Mutations in a minibinder against a carboxymuconolactone decarboxylase-like protein

The target is a carboxymuconolactone decarboxylase-like domain-containing protein from the Terrabacteria group.

Target sequence: MKERINLYQTAPEAVKLMLQFEEYKNTTGFDPKLIELIKIRSSQINKCAYCLDMHTKDARAIGETEQRIYCLNAWRESPFYNDAERAALELTEAVTSISTNGVPNHVYEFVRKHFDEKQFVDLIVLINTINSWNRLAISVSNVPGQYKPVTQQ

Starting binder sequence: GRLSAPGREFVEASRRLRSLDIARWVFKAFSLFLRSGGTEAAKRRMIRRLEERADELTDPEDARDRDALRALARGARGMSPAEIARVLKEQDLV

A model of the two together, with the target as the first chain:
Amino acid sequence: MKERINLYQTAPEAVKLMLQFEEYKNTTGFDPKLIELIKIRSSQINKCAYCLDMHTKDARAIGETEQRIYCLNAWRESPFYNDAERAALELTEAVTSISTNGVPNHVYEFVRKHFDEKQFVDLIVLINTINSWNRLAISVSNVPGQYKPVTQQ
Amino acid sequence: GRLSAPGREFVEASRRLRSLDIARWVFKAFSLFLRSGGTEAAKRRMIRRLEERADELTDPEDARDRDALRALARGARGMSPAEIARVLKEQDLV
């Protein structure tokens, strides 16, 4: 398999903006495992293999378990996620597929039981960031497999 | 600001990166250095990461990125942690 376009060679300024957009996560105070669950879930919904390869590796590097990753696509039927994680996953699905039903009131209310107004916005920004990468990666046929996490020590 | 000789090597090496995966990796390594306090210890860890990542790139097709990663490590070694942090921010490498 070969990518259609080398994003970094073609549009390095766009890649830089996307990488800076990712850095928003560092202002949120969220558990890094939660952030990776959001990224993996959105990437499952959008079927982005490149992002799934990257973010499952990143999650494992920070101590996420295989079972929580394997079951994430069916998280509602699994006891592995706490209520805050379930709220974030509910929002991830709603925002990723936003044209289907928007963000229904019951989703908003569930998320607000666990996240204040700023944190609610923060979750949306994180979801938007991964969705944007999903769209870029899929559109240029980025090839999964080569990525290695930075934090290997 | 003016770049020292190791600072010029560092910035030029960053510009020579070719692969998206390596460019993203390098950005994350720079960000981690800053978030770790930009200390002498964080500098040593970043240099080690750069050198180890370069050593993993054994395919001849990856030679440009491998050489760039090694040049980044050399440049960083020649700079204080404060100079590295300044260069990263002023040259928009993070």

All structures and effects described here come from computational prediction, and none has been measured.

The first candidate, Arg18Leu, is predicted to be neutral for binding. This binder loop residue hydrogen-bonds to target Asn6 and Gln9 through backbone contacts and rests against Gln9. Leucine does the same, so the arginine's charge seems dispensable. The starting design remains the current lead.

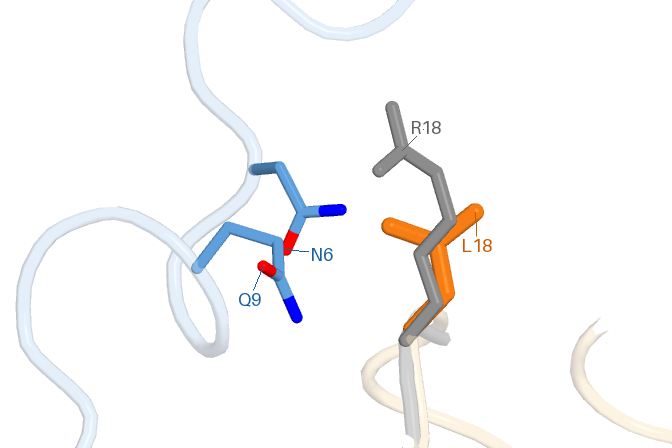
Arg18Leu beside target Asn6 and Gln9, with the old side chain in gray, the new one in orange and target residues in blue. Dashes in these pictures mark polar contacts in a single prediction; some don't hold up in repeat predictions, and the text doesn't count them.

In complex with the target, the Leu17Phe variant is modelled as affinity-neutral. The binder loop keeps its backbone hydrogen bond to target Gln9, and the aromatic ring adds no lasting contact.

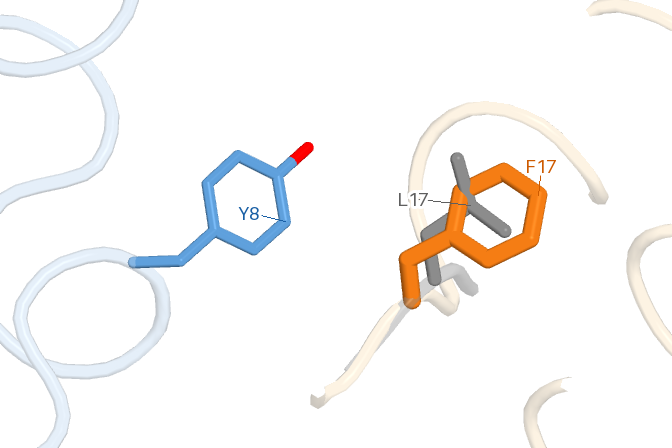
Leu17Phe near target Tyr8.

Arg18Ser + Trp25Glu + Arg53Glu is predicted to bind more weakly than the current lead. Ser18 loses the backbone bond to target Gln9. In helix 2, Glu25 trades packing on target Val150 for a hydrogen bond to Tyr147, and in helix 3, Glu53 leaves target Lys148. The salt bridge from binder Lys28 to target Asp58 also breaks. Lost packing may contribute, but the mutations cannot be judged separately.

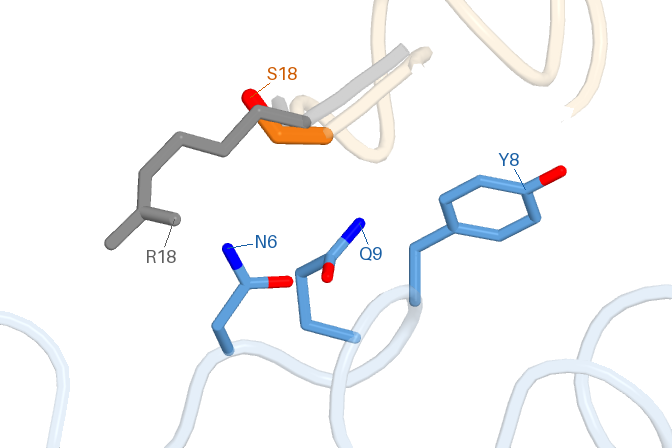
Arg18Ser with target Asn6, Tyr8 and Gln9.

The Arg24Phe mutation is predicted to hurt binding. Arg24, in helix 2, lies against target Leu19, Met54 and Trp133 and forms a salt bridge with Glu22. Phenylalanine keeps the packing and reaches target Tyr50, but cannot form the bridge. Binder Leu20 and Phe27 also lose contact with target Tyr8 and Gln20, respectively, suggesting that the rigid ring disturbs how the helix sits.

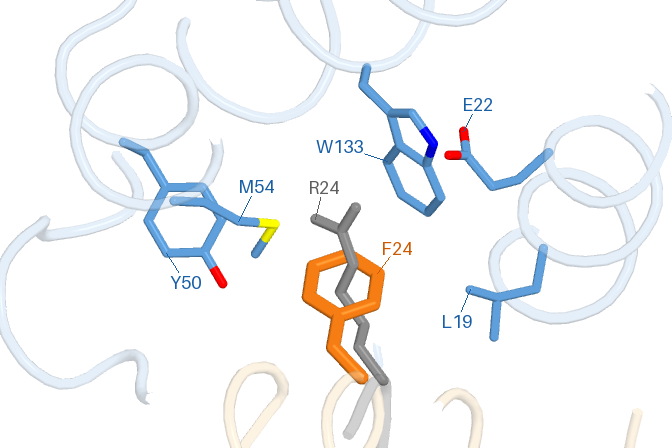
Arg24Phe among target Leu19, Glu22, Tyr50, Met54 and Trp133.

The Arg48Leu variant is expected to leave affinity unchanged. Arg48, in helix 3, only grazes target Gln153, and leucine makes no persistent contact, so little appears to be lost.

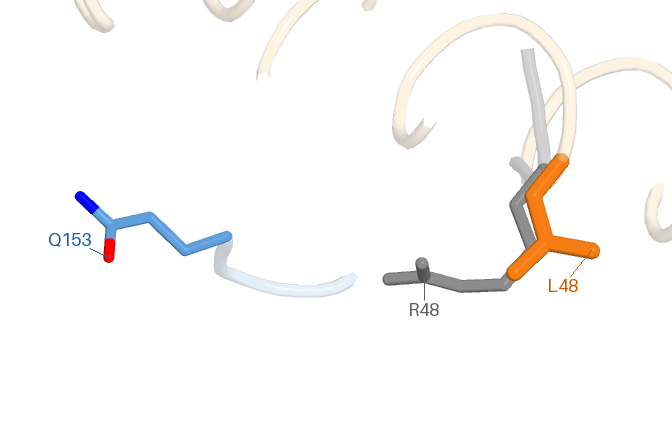
Arg48Leu near target Gln153.

Against the current lead, Phe27Trp + Ala29Gly + Arg53Gly is computed to be weaker. Trp27 covers the same target residues as phenylalanine (Leu19, Gln20 and Glu23), while the glycines give up a faint contact with target Val150 and the packing on Lys148. Binder Lys28 again loses target Asp58. Glycine tends to destabilize helices, which could add to the cost.

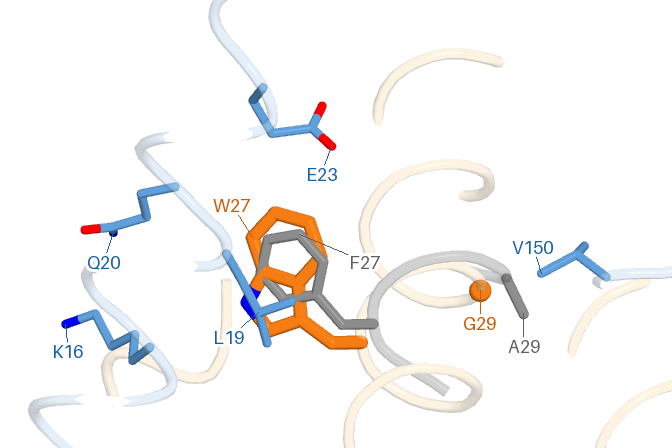
Phe27Trp and Ala29Gly with target Lys16, Leu19, Gln20, Glu23 and Val150.

The Arg48Ser mutation is predicted to be neutral for binding. Like leucine, serine drops the marginal contact with target Gln153, consistent with a tolerant position at the edge of the interface.

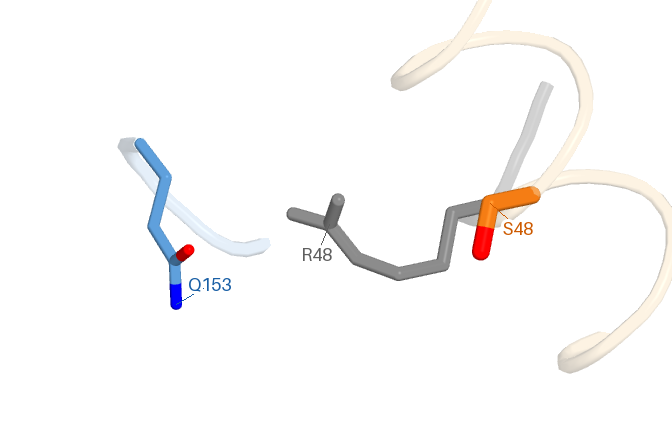
Arg48Ser near target Gln153.

The Glu56Gln variant is modelled as affinity-neutral. The amide in binder helix 3 still lies against target Lys148 but forms no salt bridge. That charge pair seems to contribute little, as is common for pairs exposed to water.

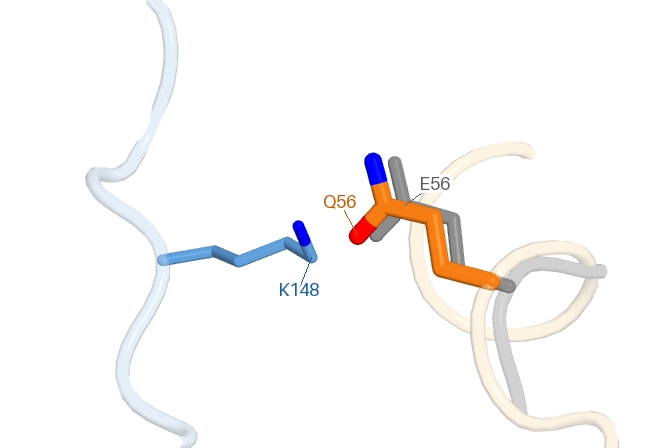
Glu56Gln beside target Lys148.

Arg18Glu and the current lead are equivalent in predicted affinity. Reversing the charge preserves the backbone bonds to target Asn6 and Gln9 and the packing on Gln9, further evidence that charge matters little here.

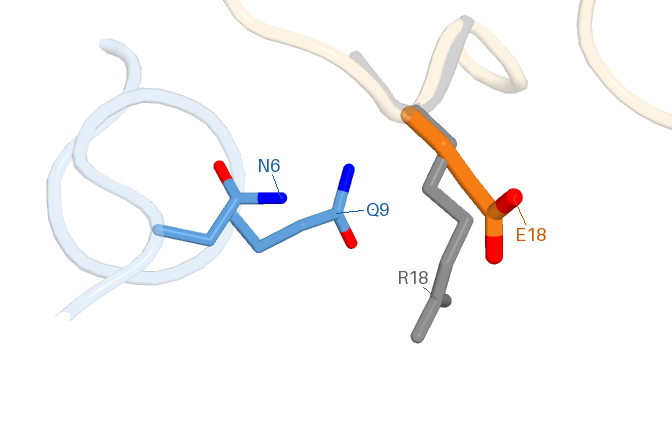
Arg18Glu with target Asn6 and Gln9.

Leu17Val + Arg35Asn + Arg49Tyr is predicted to hurt binding. Val17 gains packing on target Tyr8, and Tyr49, in helix 3, settles onto target Val150, but the shorter Asn35 in helix 2 scarcely reaches target Asn26. Binder Trp25 loses Val150 and binder Arg53 loses Lys148. The tyrosine may displace existing contacts, although it is not tested alone.

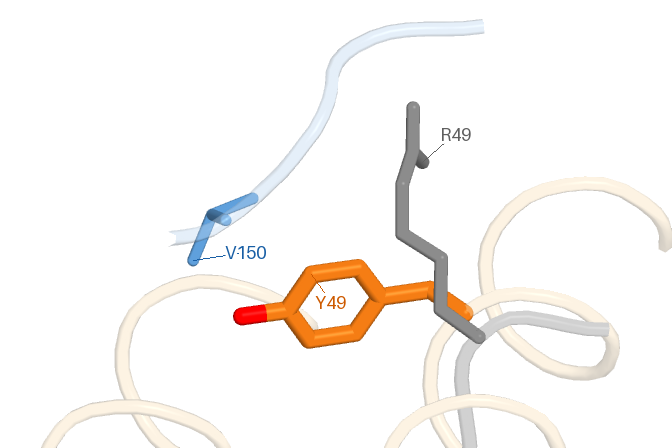
Arg49Tyr beside target Val150.

The Arg24Ile variant is predicted to enhance affinity. Isoleucine keeps the packing on target Leu19 and Met54 while giving up Trp133 and the Glu22 salt bridge. The bridge is evidently not essential, so its loss is unlikely to explain the phenylalanine result by itself. A compact aliphatic group may suit this largely nonpolar patch better than a long charged chain or a ring, though no new contact accounts for the gain. This candidate becomes the current lead.

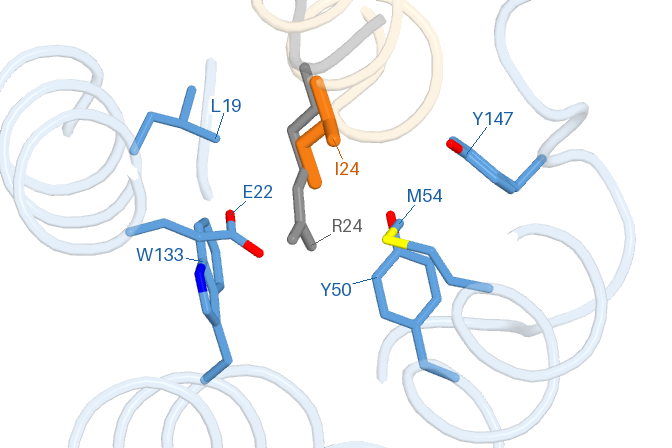
Arg24Ile among target Leu19, Glu22, Tyr50, Met54, Trp133 and Tyr147.

Compared with the new lead, Asp21Arg + Leu32Val + Glu56Leu is computed to be far weaker. Asp21, in helix 2, hydrogen-bonds to target Tyr50 and packs against Tyr50 and Tyr147, whereas arginine abandons them for Gln146. Val32 retains only a slight touch on target Val150, and Leu56 replaces the salt bridge to target Lys148 with packing. Binder Ile24 also slips off target Leu19. Since Glu56Gln tolerates losing that bridge, the changes around positions 21 and 24 are a more plausible, though unproven, cause.

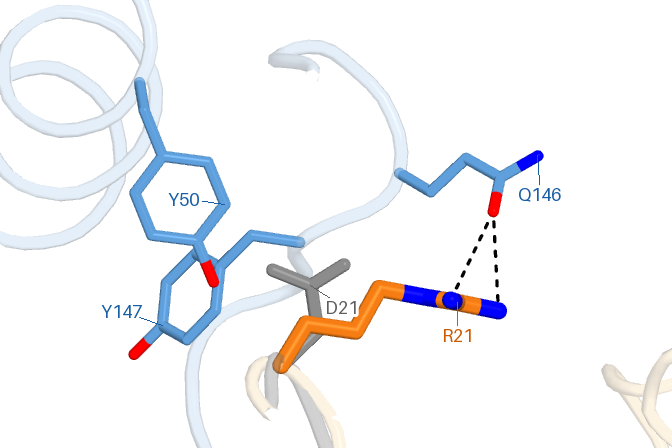
Asp21Arg with target Tyr50, Gln146 and Tyr147.

The Phe27Tyr mutation is predicted to be neutral for binding. The ring stays on target Leu19 and Glu23 and gains a hydrogen bond to the Leu19 backbone. That bond may only repay the cost of removing the hydroxyl from water, and the lead keeps phenylalanine.

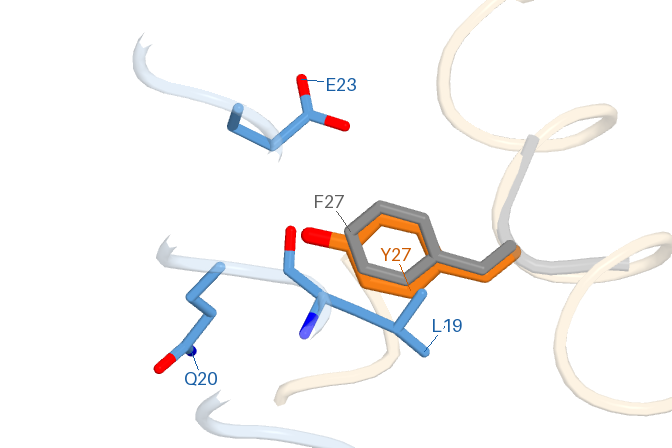
Phe27Tyr with target Leu19, Gln20 and Glu23.

The Arg18Tyr + Asp21Ser + Arg49Asn variant is modelled as affinity-enhancing. Tyr18 restores the backbone bond to target Gln9, which the lead lacks. Ser21 keeps the hydrogen bond to target Tyr50 and packs on Gln146 and Tyr147, while Asn49 bonds to the backbone of target Thr151 but, unlike arginine, not Gln152. Binder Ser19, Ile22 and Asp62 all gain contact with target Gln146, suggesting that this target loop sits more closely against the binder. No single mutation can be credited, and all three pass into the current lead.

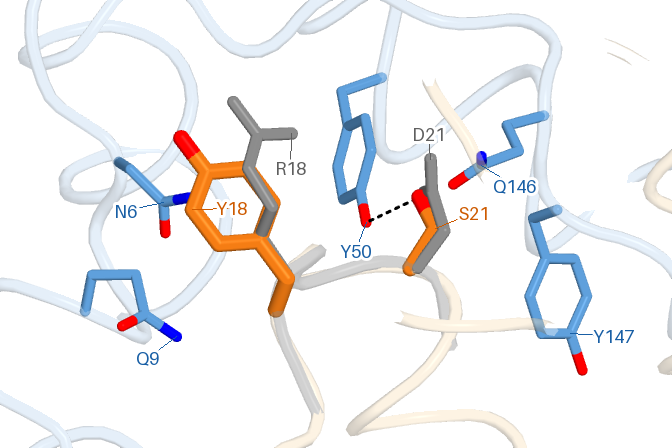
Asp21Ser and Arg18Tyr with target Asn6, Gln9, Tyr50, Gln146 and Tyr147.

Trp25Phe is predicted to bind more strongly than the current lead. The smaller ring keeps target Val150 and adds Pro149, a good nonpolar partner for an aromatic face. Binder Ser31 and Arg35 now form a hydrogen bond and a salt bridge, respectively, with target Glu23, and binder Arg45 bonds to the backbone of target Gln152. Less bulk may let helices 2 and 3 settle more snugly. The mutation is carried forward.

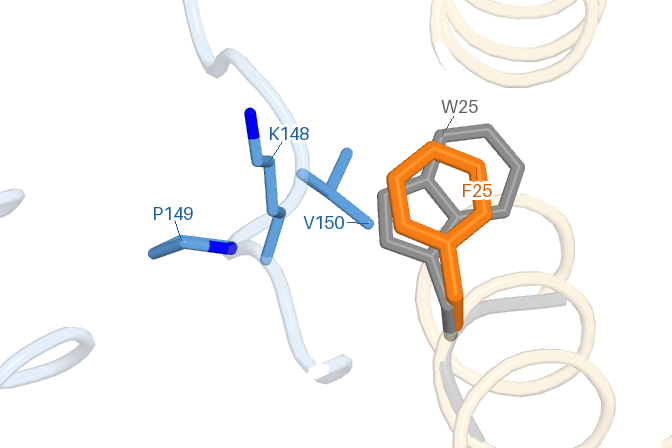
Trp25Phe beside target Lys148, Pro149 and Val150.

Tyr18Arg + Ile24Met + Asn49Gln is predicted to hurt binding severely. Arg18 loses the backbone bond to target Gln9, Met24 extends to target Trp133, and Gln49 keeps its bond to target Thr151 but no longer packs there or on Val150. The recently gained links to target Glu23 and the Gln152 backbone disappear. The longer side chains may unsettle the fit, but their shares are unknown.

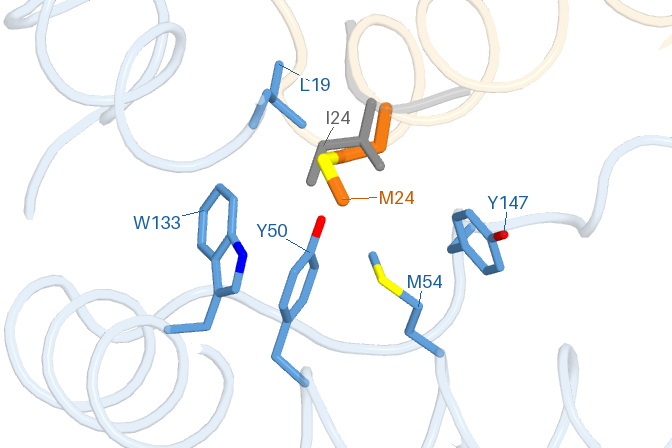
Ile24Met among target Leu19, Tyr50, Met54, Trp133 and Tyr147.

The Leu20Ile + Ile24Met + Asn49Lys variant is expected to reduce affinity sharply. Ile20, in helix 2, holds target Tyr8 and Val15 but loses Leu7 and Tyr50. Met24 exchanges target Tyr147 for Trp133, and Lys49 keeps target Val150 but lets go of Thr151. Binder Ser31 and Arg45 again lose target Glu23 and Gln152. This candidate and the previous one share Met24 and a longer residue at position 49, so either could be responsible.

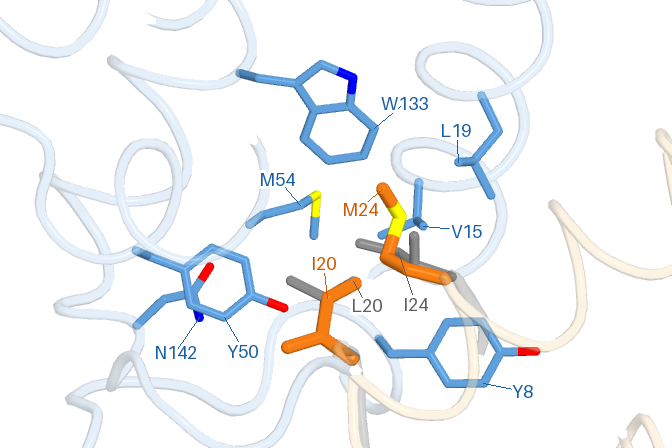
Ile24Met and Leu20Ile with target Tyr8, Val15, Leu19, Tyr50, Met54, Trp133 and Asn142.

The best design overall carries Arg18Tyr + Asp21Ser + Arg24Ile + Trp25Phe + Arg49Asn. Its interface is modelled with confidence, and its predicted binding is far stronger than that of the starting design.

Final binder sequence: GRLSAPGREFVEASRRLYSLSIAIFVFKAFSLFLRSGGTEAAKRRMIRNLEERADELTDPEDARDRDALRALARGARGMSPAEIARVLKEQDLV

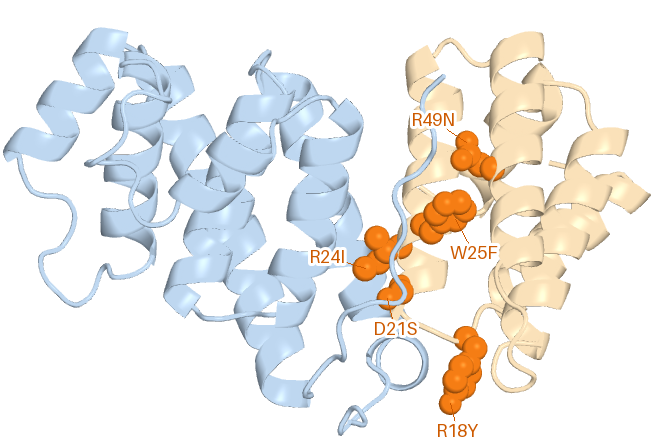
The final complex, with the target in pale blue, the binder in pale orange and side chains that differ from the start as orange spheres.

For this target, the predictions favor an interface carried by snugly fitting nonpolar side chains on binder helix 2. The clearest preferences are isoleucine at position 24, against target Leu19, Met54 and Tyr147, and phenylalanine at 25, against target Pro149 and Val150. Leucine at 20 covers target Leu7, Tyr8, Val15 and Tyr50, and either phenylalanine or tyrosine at 27 serves on target Leu19 and Glu23.

Around this core, evidence from combined mutations points to short polar residues: serine at 21 for target Tyr50 and asparagine at 49 for the target Thr151 backbone. The favored design also keeps the backbone bonds of binder loop residues 17 and 18 to target Asn6 and Gln9, and pairs binder Lys28 with target Asp58, binder Ser31 and Arg35 with target Glu23, and binder Arg53 with target Lys148. Charge at positions 18, 48 and 56 appears to matter little. The predictions disfavor phenylalanine at 24 and, less certainly, methionine there, long side chains at 21 and 49, and replacements for Arg53 that lose contact with the target.